The target is GTP cyclohydrolase-2.

Target sequence: MIEFYSKARLPSRFGSFEIYVFKNDENKDHAVIVHGDVRGKSDVPVRIHSECLTGDVLGSMRCDCRDQLIESLKYIGSQPYGMLIYMRQEGRGIGLLNKIRAYNLQDQGLDTVEANLEQGLPVDERKYDYAVDVIKYFNIESIQLITNNPEKLKYLEEHGIKITKRIPIIIPPTKFDEFYLETKRERMGHLF

Starting binder sequence: SEYSKEDEQFYDMVMRIINYLFYVYAYPAIYGEENRPSEEEKKAMQEDLQAMAKEDGMGFEFDN

Predicted starting complex, target first:
Amino acid sequence: MIEFYSKARLPSRFGSFEIYVFKNDENKDHAVIVHGDVRGKSDVPVRIHSECLTGDVLGSMRCDCRDQLIESLKYIGSQPYGMLIYMRQEGRGIGLLNKIRAYNLQDQGLDTVEANLEQGLPVDERKYDYAVDVIKYFNIESIQLITNNPEKLKYLEEHGIKITKRIPIIIPPTKFDEFYLETKRERMGHLF
Amino acid sequence: SEYSKEDEQFYDMVMRIINYLFYVYAYPAIYGEENRPSEEEKKAMQEDLQAMAKEDGMGFEFDN
Repeated sequence: MIEFYSKARLPSRFGSFEIYVFKNDENKDHAVIVHGDVRGKSDVPVRIHSECLTGDVLGSMRCDCRDQLIESLKYIGSQPYGMLIYMRQEGRGIGLLNKIRAYNLQDQGLDTVEANLEQGLPVDERKYDYAVDVIKYFNIESIQLITNNPEKLKYLEEHGIKITKRIPIIIPPTKFDEFYLETKRERMGHLF
Repeated sequence: SEYSKEDEQFYDMVMRIINYLFYVYAYPAIYGEENRPSEEEKKAMQEDLQAMAKEDGMGFEFDN
């Protein structure tokens, strides 16, 4: 179940967005980024963005997740309306790091990496319950799911979400390959 | 760095807003109200976020 906590408005060159935070059953820093009026609409473009355990810790992994998020928001902002459901995989997200920084918990013998790994184990069977709850919260009648993963389609349909279209996410290979190769070249250059 | 600069600034601001909303409103409800930031701390965090956004031509506001 979810319960509205707060939101903020962020106008941008990619579109006007509202960023929501809800109480959720996982007690995580999940968010919803909304463009336009999605309430009661059909054929709403929806992206479910999940980060892996290593996404926030490794720079190259972070950049890949960043590109996917940015491209999804650019697409959504170009539409009349749409939303991105941002799901953290563990409690080591920015909320936990801010807690550690504010209270200096690292001096108490538990480092940030170990704490995040212990909290970061996914629950496979309920991985997208938050997303289902969000779509229902906005009374969305049907969605166009932005995904490259057909398992997300199956999960959402089994939980009563009507999907009218799958939209693949395409990251320009030149930009991604260039960043990935440059990072790898720097590491290889360091070894030589 | 045309892509990475503006896109990075947008990404970072989205993440900072999510973190702020979670830390101020969700975290105390989850981990105890004694962890709720004071009004002074909340204001300082808002001012920091607004200063970062202003440089990039962005802003944000909260609904009541």

All structures and effects on binding described here are computed predictions, and none comes from a laboratory measurement.

## Candidate 1: Tyr11 to Ala

The mutation Tyr11 to Ala removes a ring on the binder's first helix that rests against target Arg66, Leu69 and Ile70. The candidate scores level with the parent sequence, meaning the best design so far, and is not carried forward. Ala11 reaches only Ile70, which suggests that the ring's other contacts add little.

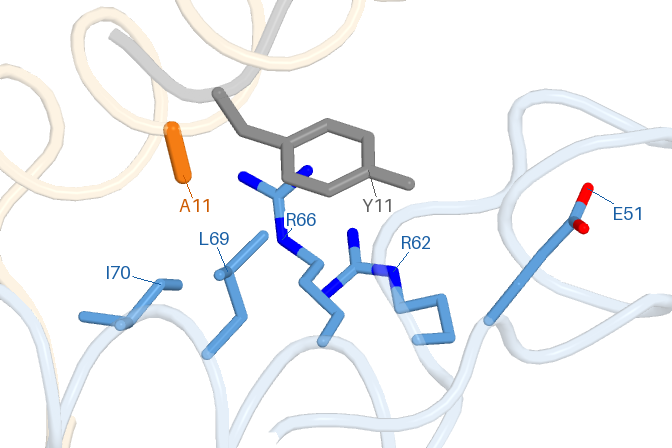
Binder Tyr11 (gray) to Ala (orange), with target residues in blue, including Arg66, Leu69 and Ile70. Throughout, dashed lines are the polar contacts of just the one model drawn; a bond that most other predictions lack is treated as absent in the text.

## Candidate 2: Leu21 to Pro

Binder Leu21, in the same helix, lies against target strand residues Lys7, Ile19 and Val21. Changing it to Pro is predicted to destabilize the complex severely, so Leu stays. No reliable binding arrangement emerges. Proline lacks the backbone NH needed for helical hydrogen bonding, so it probably distorts the helix while also removing hydrophobic contact.

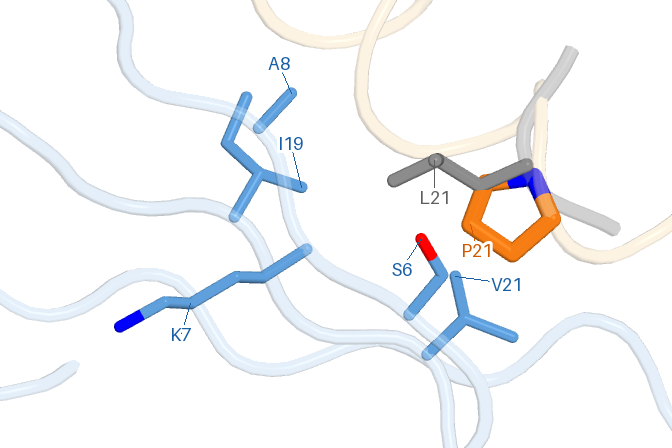
Leu21 to Pro, overlaid on the parent's pose near target Lys7, Ile19 and Val21.

## Candidate 3: Ala26 to Phe

Ala26 to Phe enlarges a small binder helix residue that touches target Tyr5. The result is a poorer predicted binder and is set aside. Its position on the target is uncertain, but a plausible explanation is that the ring is too large for the space.

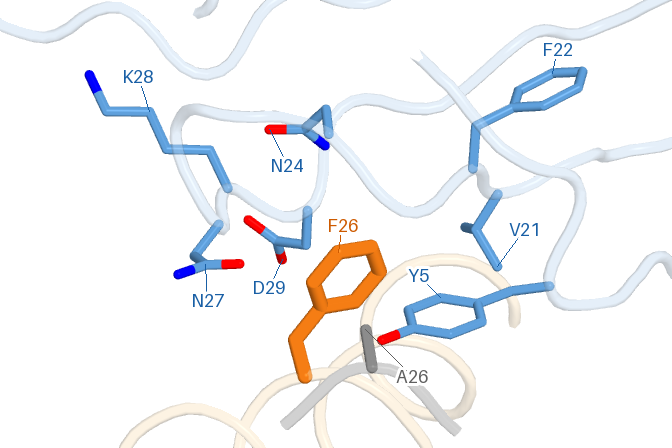
Ala26 to Phe, with target Tyr5, Val21, Asn27 and Asp29.

## Candidate 4: Tyr25 to Pro, Asp63 to Arg

Tyr25 to Pro replaces a binder helix residue that contacts target Tyr5 and Ser6. Asp63 to Arg reverses a charge in the binder's tail that forms salt bridges with target Lys7 and Arg9. The pair scores far below the parent sequence and is dropped.

The complex cannot be modelled with confidence. Proline may disrupt the helix and arginine may repel the target's basic residues, but their effects cannot be separated.

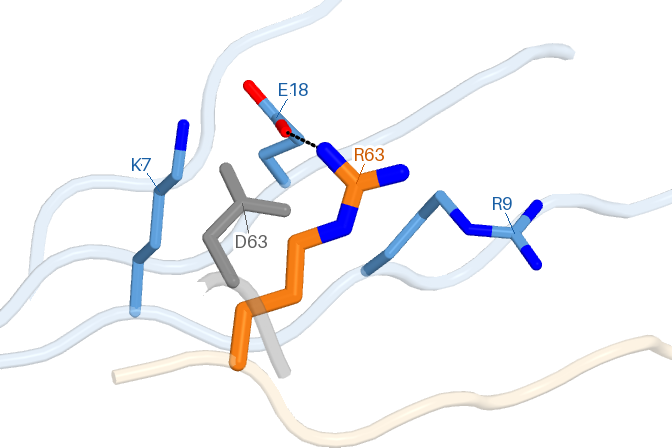
Asp63 to Arg, with target Lys7, Arg9 and Glu18.

## Candidate 5: Phe22 to Gln, Asn35 to Trp

Phe22 to Gln removes a binder helix ring lying against target Lys28, Asp29 and Gly95, while Asn35 to Trp alters a loop residue with no consistent target contact. Together they are predicted to diminish binding sharply, and neither is kept. With no dependable placement of the binder, the contacts offer no explanation, and neither mutation can be singled out.

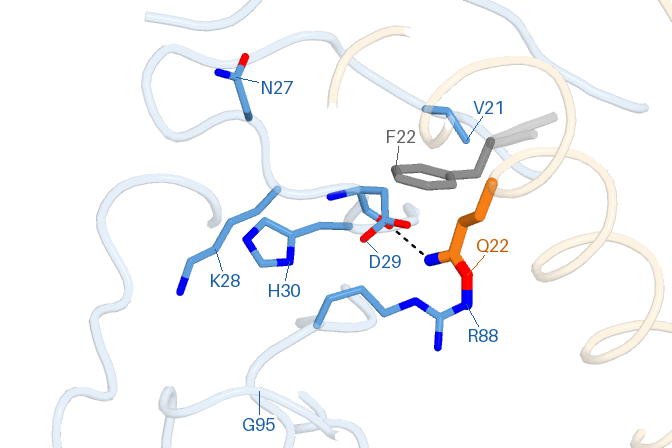
Phe22 to Gln, with target Lys28, Asp29 and Gly95.

## Candidate 6: Asn35 to Tyr

Binder Asn35, still without a steady partner on the target, now becomes Tyr. Predicted binding is essentially unchanged, and the parent sequence stands. Tyr35 only grazes target Leu105, so this position seems to tolerate a ring without profiting from it.

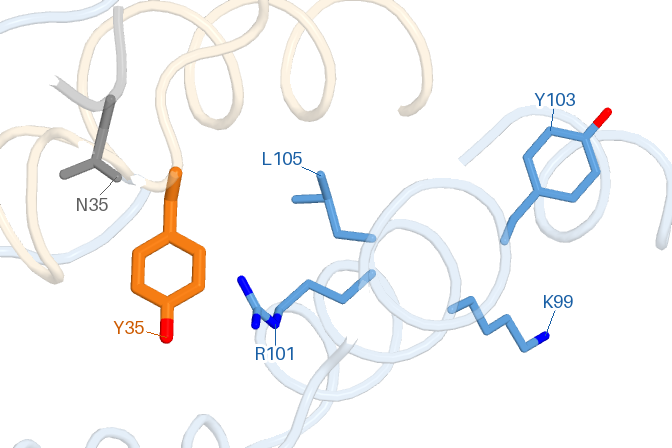
Asn35 to Tyr, with target Lys99, Arg101, Tyr103 and Leu105.

## Candidate 7: Glu6 to Arg, Phe10 to Leu

Early in the binder helix, Glu6 to Arg reverses a charge paired with target Arg13. Phe10 to Leu shrinks a side chain nestled among target Leu10, Ser12, Phe14, Phe17 and Leu73. This candidate is a much poorer predicted binder and is discarded.

No trustworthy pose is found. Repulsion from Arg13, an underfilled hydrophobic pocket, or both could be responsible.

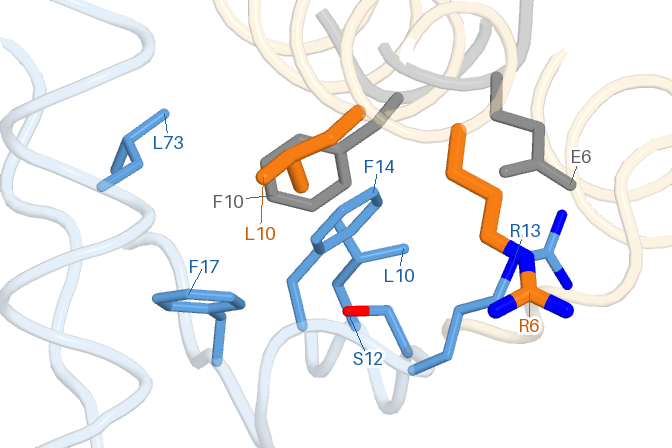
Glu6 to Arg and Phe10 to Leu, with target Arg13, Phe14, Phe17 and Leu73.

## Candidate 8: Val14 to Phe

Val14 to Phe adds bulk where the binder helix meets target Ile19. The candidate scores below the parent sequence, so Val remains. The binder's placement becomes uncertain. Although the surroundings are hydrophobic, a large ring may keep the helix from seating closely.

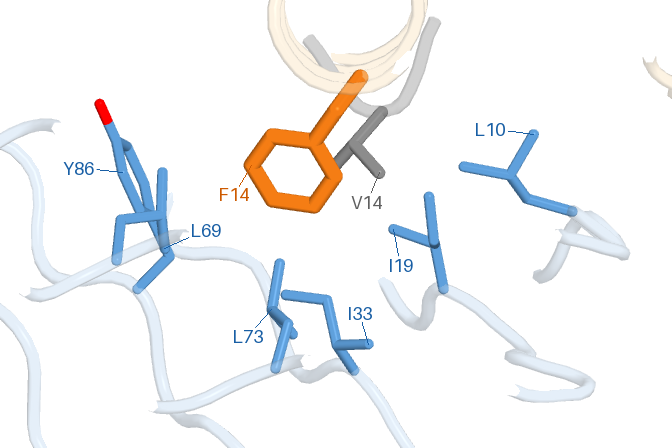
Val14 to Phe, with target Ile19, Ile33, Leu69 and Tyr86.

## Candidate 9: Phe60 to Asp

Phe60, in the binder's tail, makes only glancing contact with target Arg9. Mutating it to Asp is predicted to destabilize the complex greatly, and the change is not retained. No clear binding mode results. Although Arg9 offers an opposite charge, a carboxylate may be costly close to nonpolar target residues such as Ala8 and Leu10.

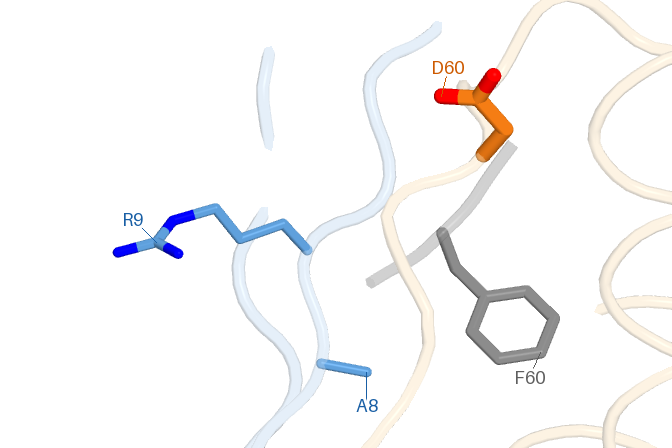
Phe60 to Asp, overlaid on the parent's pose near target Ala8 and Arg9.

## Candidate 10: Phe60 to Leu

The same binder residue, Phe60, with its faint contact to target Arg9, becomes Leu. This candidate scores far above the parent sequence and replaces it.

Leu60 settles against target Leu10 and the binder shifts. Binder Phe22 gains contact with target His30 and Ala31, and binder Tyr25 with target Val21. Leucine probably fits better than the ring while keeping the nonpolar character that aspartate lacks. A residue that hardly touches the target can evidently influence the wider interface.

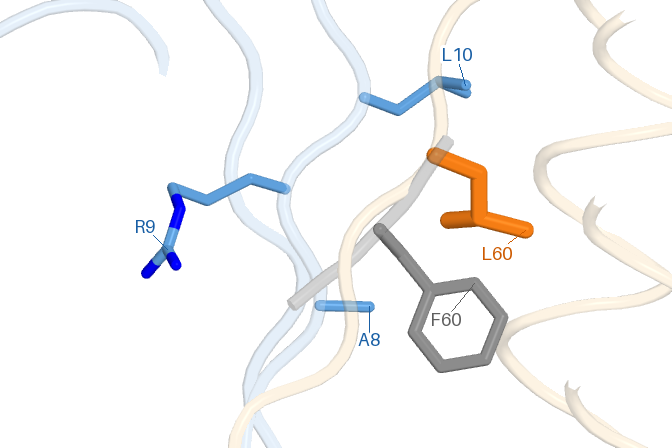
Phe60 to Leu, with target Ala8, Arg9 and Leu10.

## Candidate 11: Asn19 to Leu

Asn19 to Leu removes an amide on the binder helix that hydrogen bonds to target Arg88. The mutation is predicted to diminish binding and is left behind. Leu19 contacts target Lys99 instead, and binder Ile30 loses touch with target Asn27. This charged neighborhood may suit a polar side chain better than a hydrocarbon.

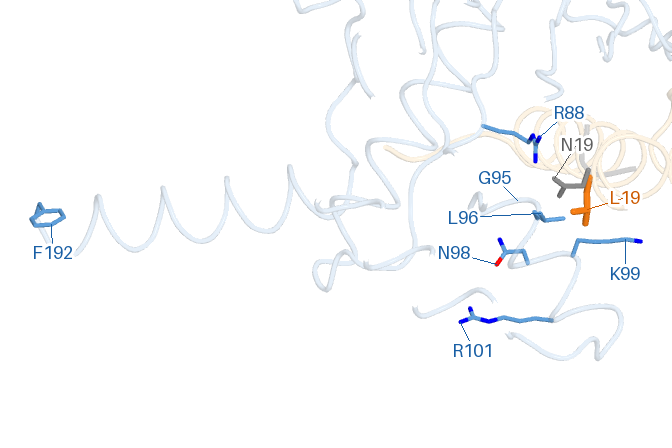
Asn19 to Leu, with target Arg88, Asn98 and Lys99.

## Candidate 12: Met58 to Gln

Met58 to Gln puts a polar group where the binder's tail leans on target Leu10. The candidate is about as good a predicted binder as the parent sequence, which is retained.

Gln58 still contacts Leu10. The pose moves, pairing binder Asp12 with target Arg66 in a salt bridge and drawing binder Phe22 away from target His30, Ala31 and Arg88. The gains and losses may cancel.

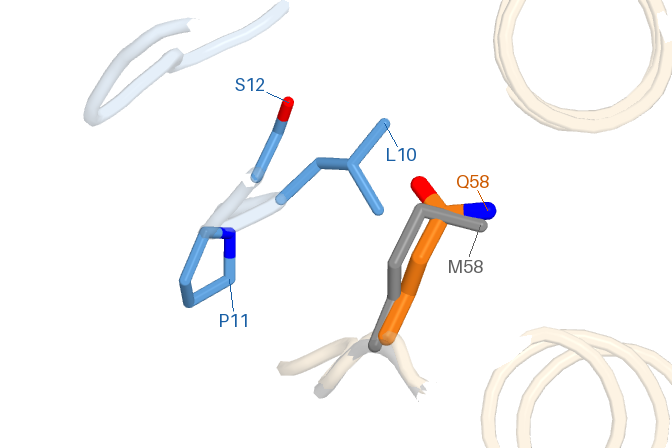
Met58 to Gln, with target Leu10, Pro11 and Ser12.

## Candidate 13: Phe22 to Ser

Binder Phe22 now lies against target Val21, Asp29, His30, Ala31 and Arg88. Replacing it with Ser is predicted to boost binding, and this candidate becomes the parent sequence.

Ser22 sits against target Asp29 and hydrogen bonds to it. Binder Val14 gains contact with target Ile33, binder Leu21 with target Lys7, and binder Asp12 forms a salt bridge with target Arg66, although binder Tyr25 leaves target Val21. A small hydroxyl side chain likely suits the acidic Asp29 and lets the helix settle. The earlier Gln was also polar, but it is longer and came with another mutation in a different parent.

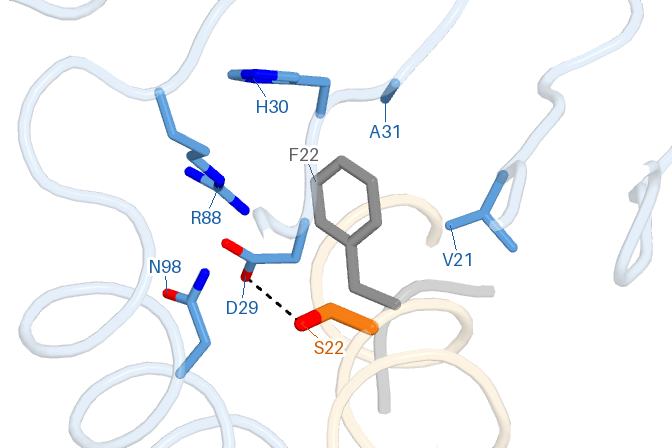
Phe22 to Ser, with target Val21, Asp29, His30 and Arg88.

## Candidate 14: Asp7 to Glu, Ala26 to Val

Asp7 to Glu lengthens a binder helix residue that touches target Phe14 and forms a salt bridge with target Lys74. Ala26 to Val enlarges one that now touches target Asp29. The pair is predicted to stabilize the complex, and both mutations enter the parent sequence.

Glu7 keeps the same partners, while Val26 reaches target Tyr5 and Val21 as well as Asp29. Binder Glu6 gains contact with target Phe14, and binder Asp12 loses its bridge to target Arg66. Valine may fill a space too tight for phenylalanine, but neither mutation is tested alone, so the gain belongs to the pair.

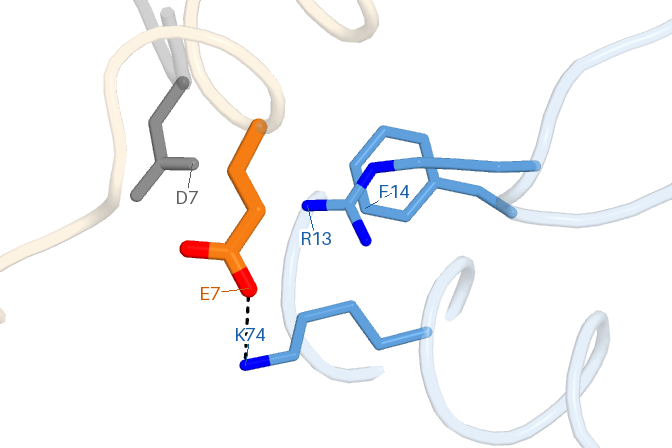
Asp7 to Glu, with target Arg13, Phe14 and Lys74.

## Candidate 15: Asn19 to Val

In this parent sequence, binder Asn19 only brushes target Arg88. Asn19 to Val gives a poorer predicted binder, so Asn is kept.

Val19 touches target Phe192, and contacts rearrange along the target's helix. Binder Tyr11 gains target Leu73 and Lys74, and binder Asp12 pairs with target Arg66 again. Binder Tyr3, Glu7 and Phe10 lose their packing against target Asp67, Lys74 and Leu73, respectively. Since Leu and Val both score below Asn, polarity may matter here even without a steady hydrogen bond.

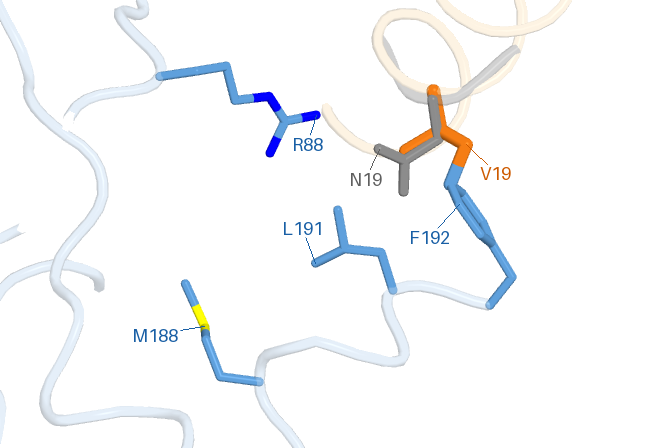
Asn19 to Val, with target Arg88, Met188, Leu191 and Phe192.

## What the target wants from a binder

Candidate 14 is the best design overall and scores far above the start. It carries Asp7 to Glu, Phe22 to Ser, Ala26 to Val and Phe60 to Leu, and its interface is predicted with confidence.

Final binder sequence: SEYSKEEEQFYDMVMRIINYLSYVYVYPAIYGEENRPSEEEKKAMQEDLQAMAKEDGMGLEFDN

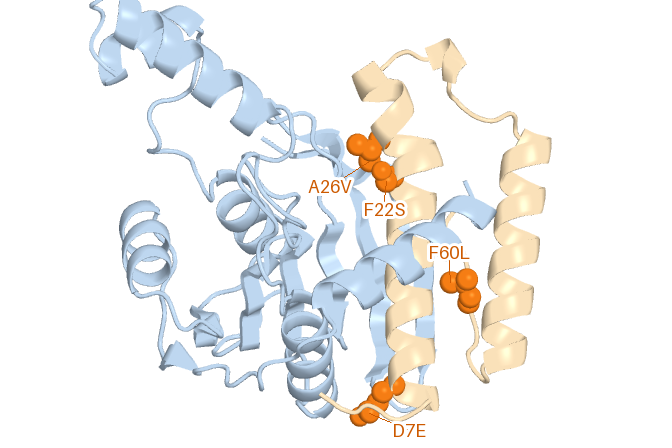
The final complex, with the target in pale blue, the binder in pale orange and side chains that differ from the start as orange spheres.

The predictions favor an unbroken helix with a hydrophobic face. Binder Phe10 occupies the pocket by target Phe14 and Phe17, while binder Val14, Ile17, Ile18, Leu21 and Tyr25 cover the target's strands. Acidic residues at binder positions 7 and 8 pair with target Lys74 and Arg66. Small polar residues are preferred at binder positions 19 and 22, the latter hydrogen bonding to target Asp29, and position 26 accommodates a modest nonpolar group such as Val.

In the binder's tail, the predictions favor Leu60 against target Leu10. Binder Glu61 and Asp63 then run along the target strand, making backbone hydrogen bonds with Arg9 and Lys7. Binder positions 11, 35 and 58 tolerate the single mutations tried.

The predictions disfavor proline within the binder helix, Phe at position 14 or 26, Leu or Val at 19, and Asp at 60. Arg at 6 or 63 and a smaller residue at 10 also look risky, though that evidence comes only from paired mutations.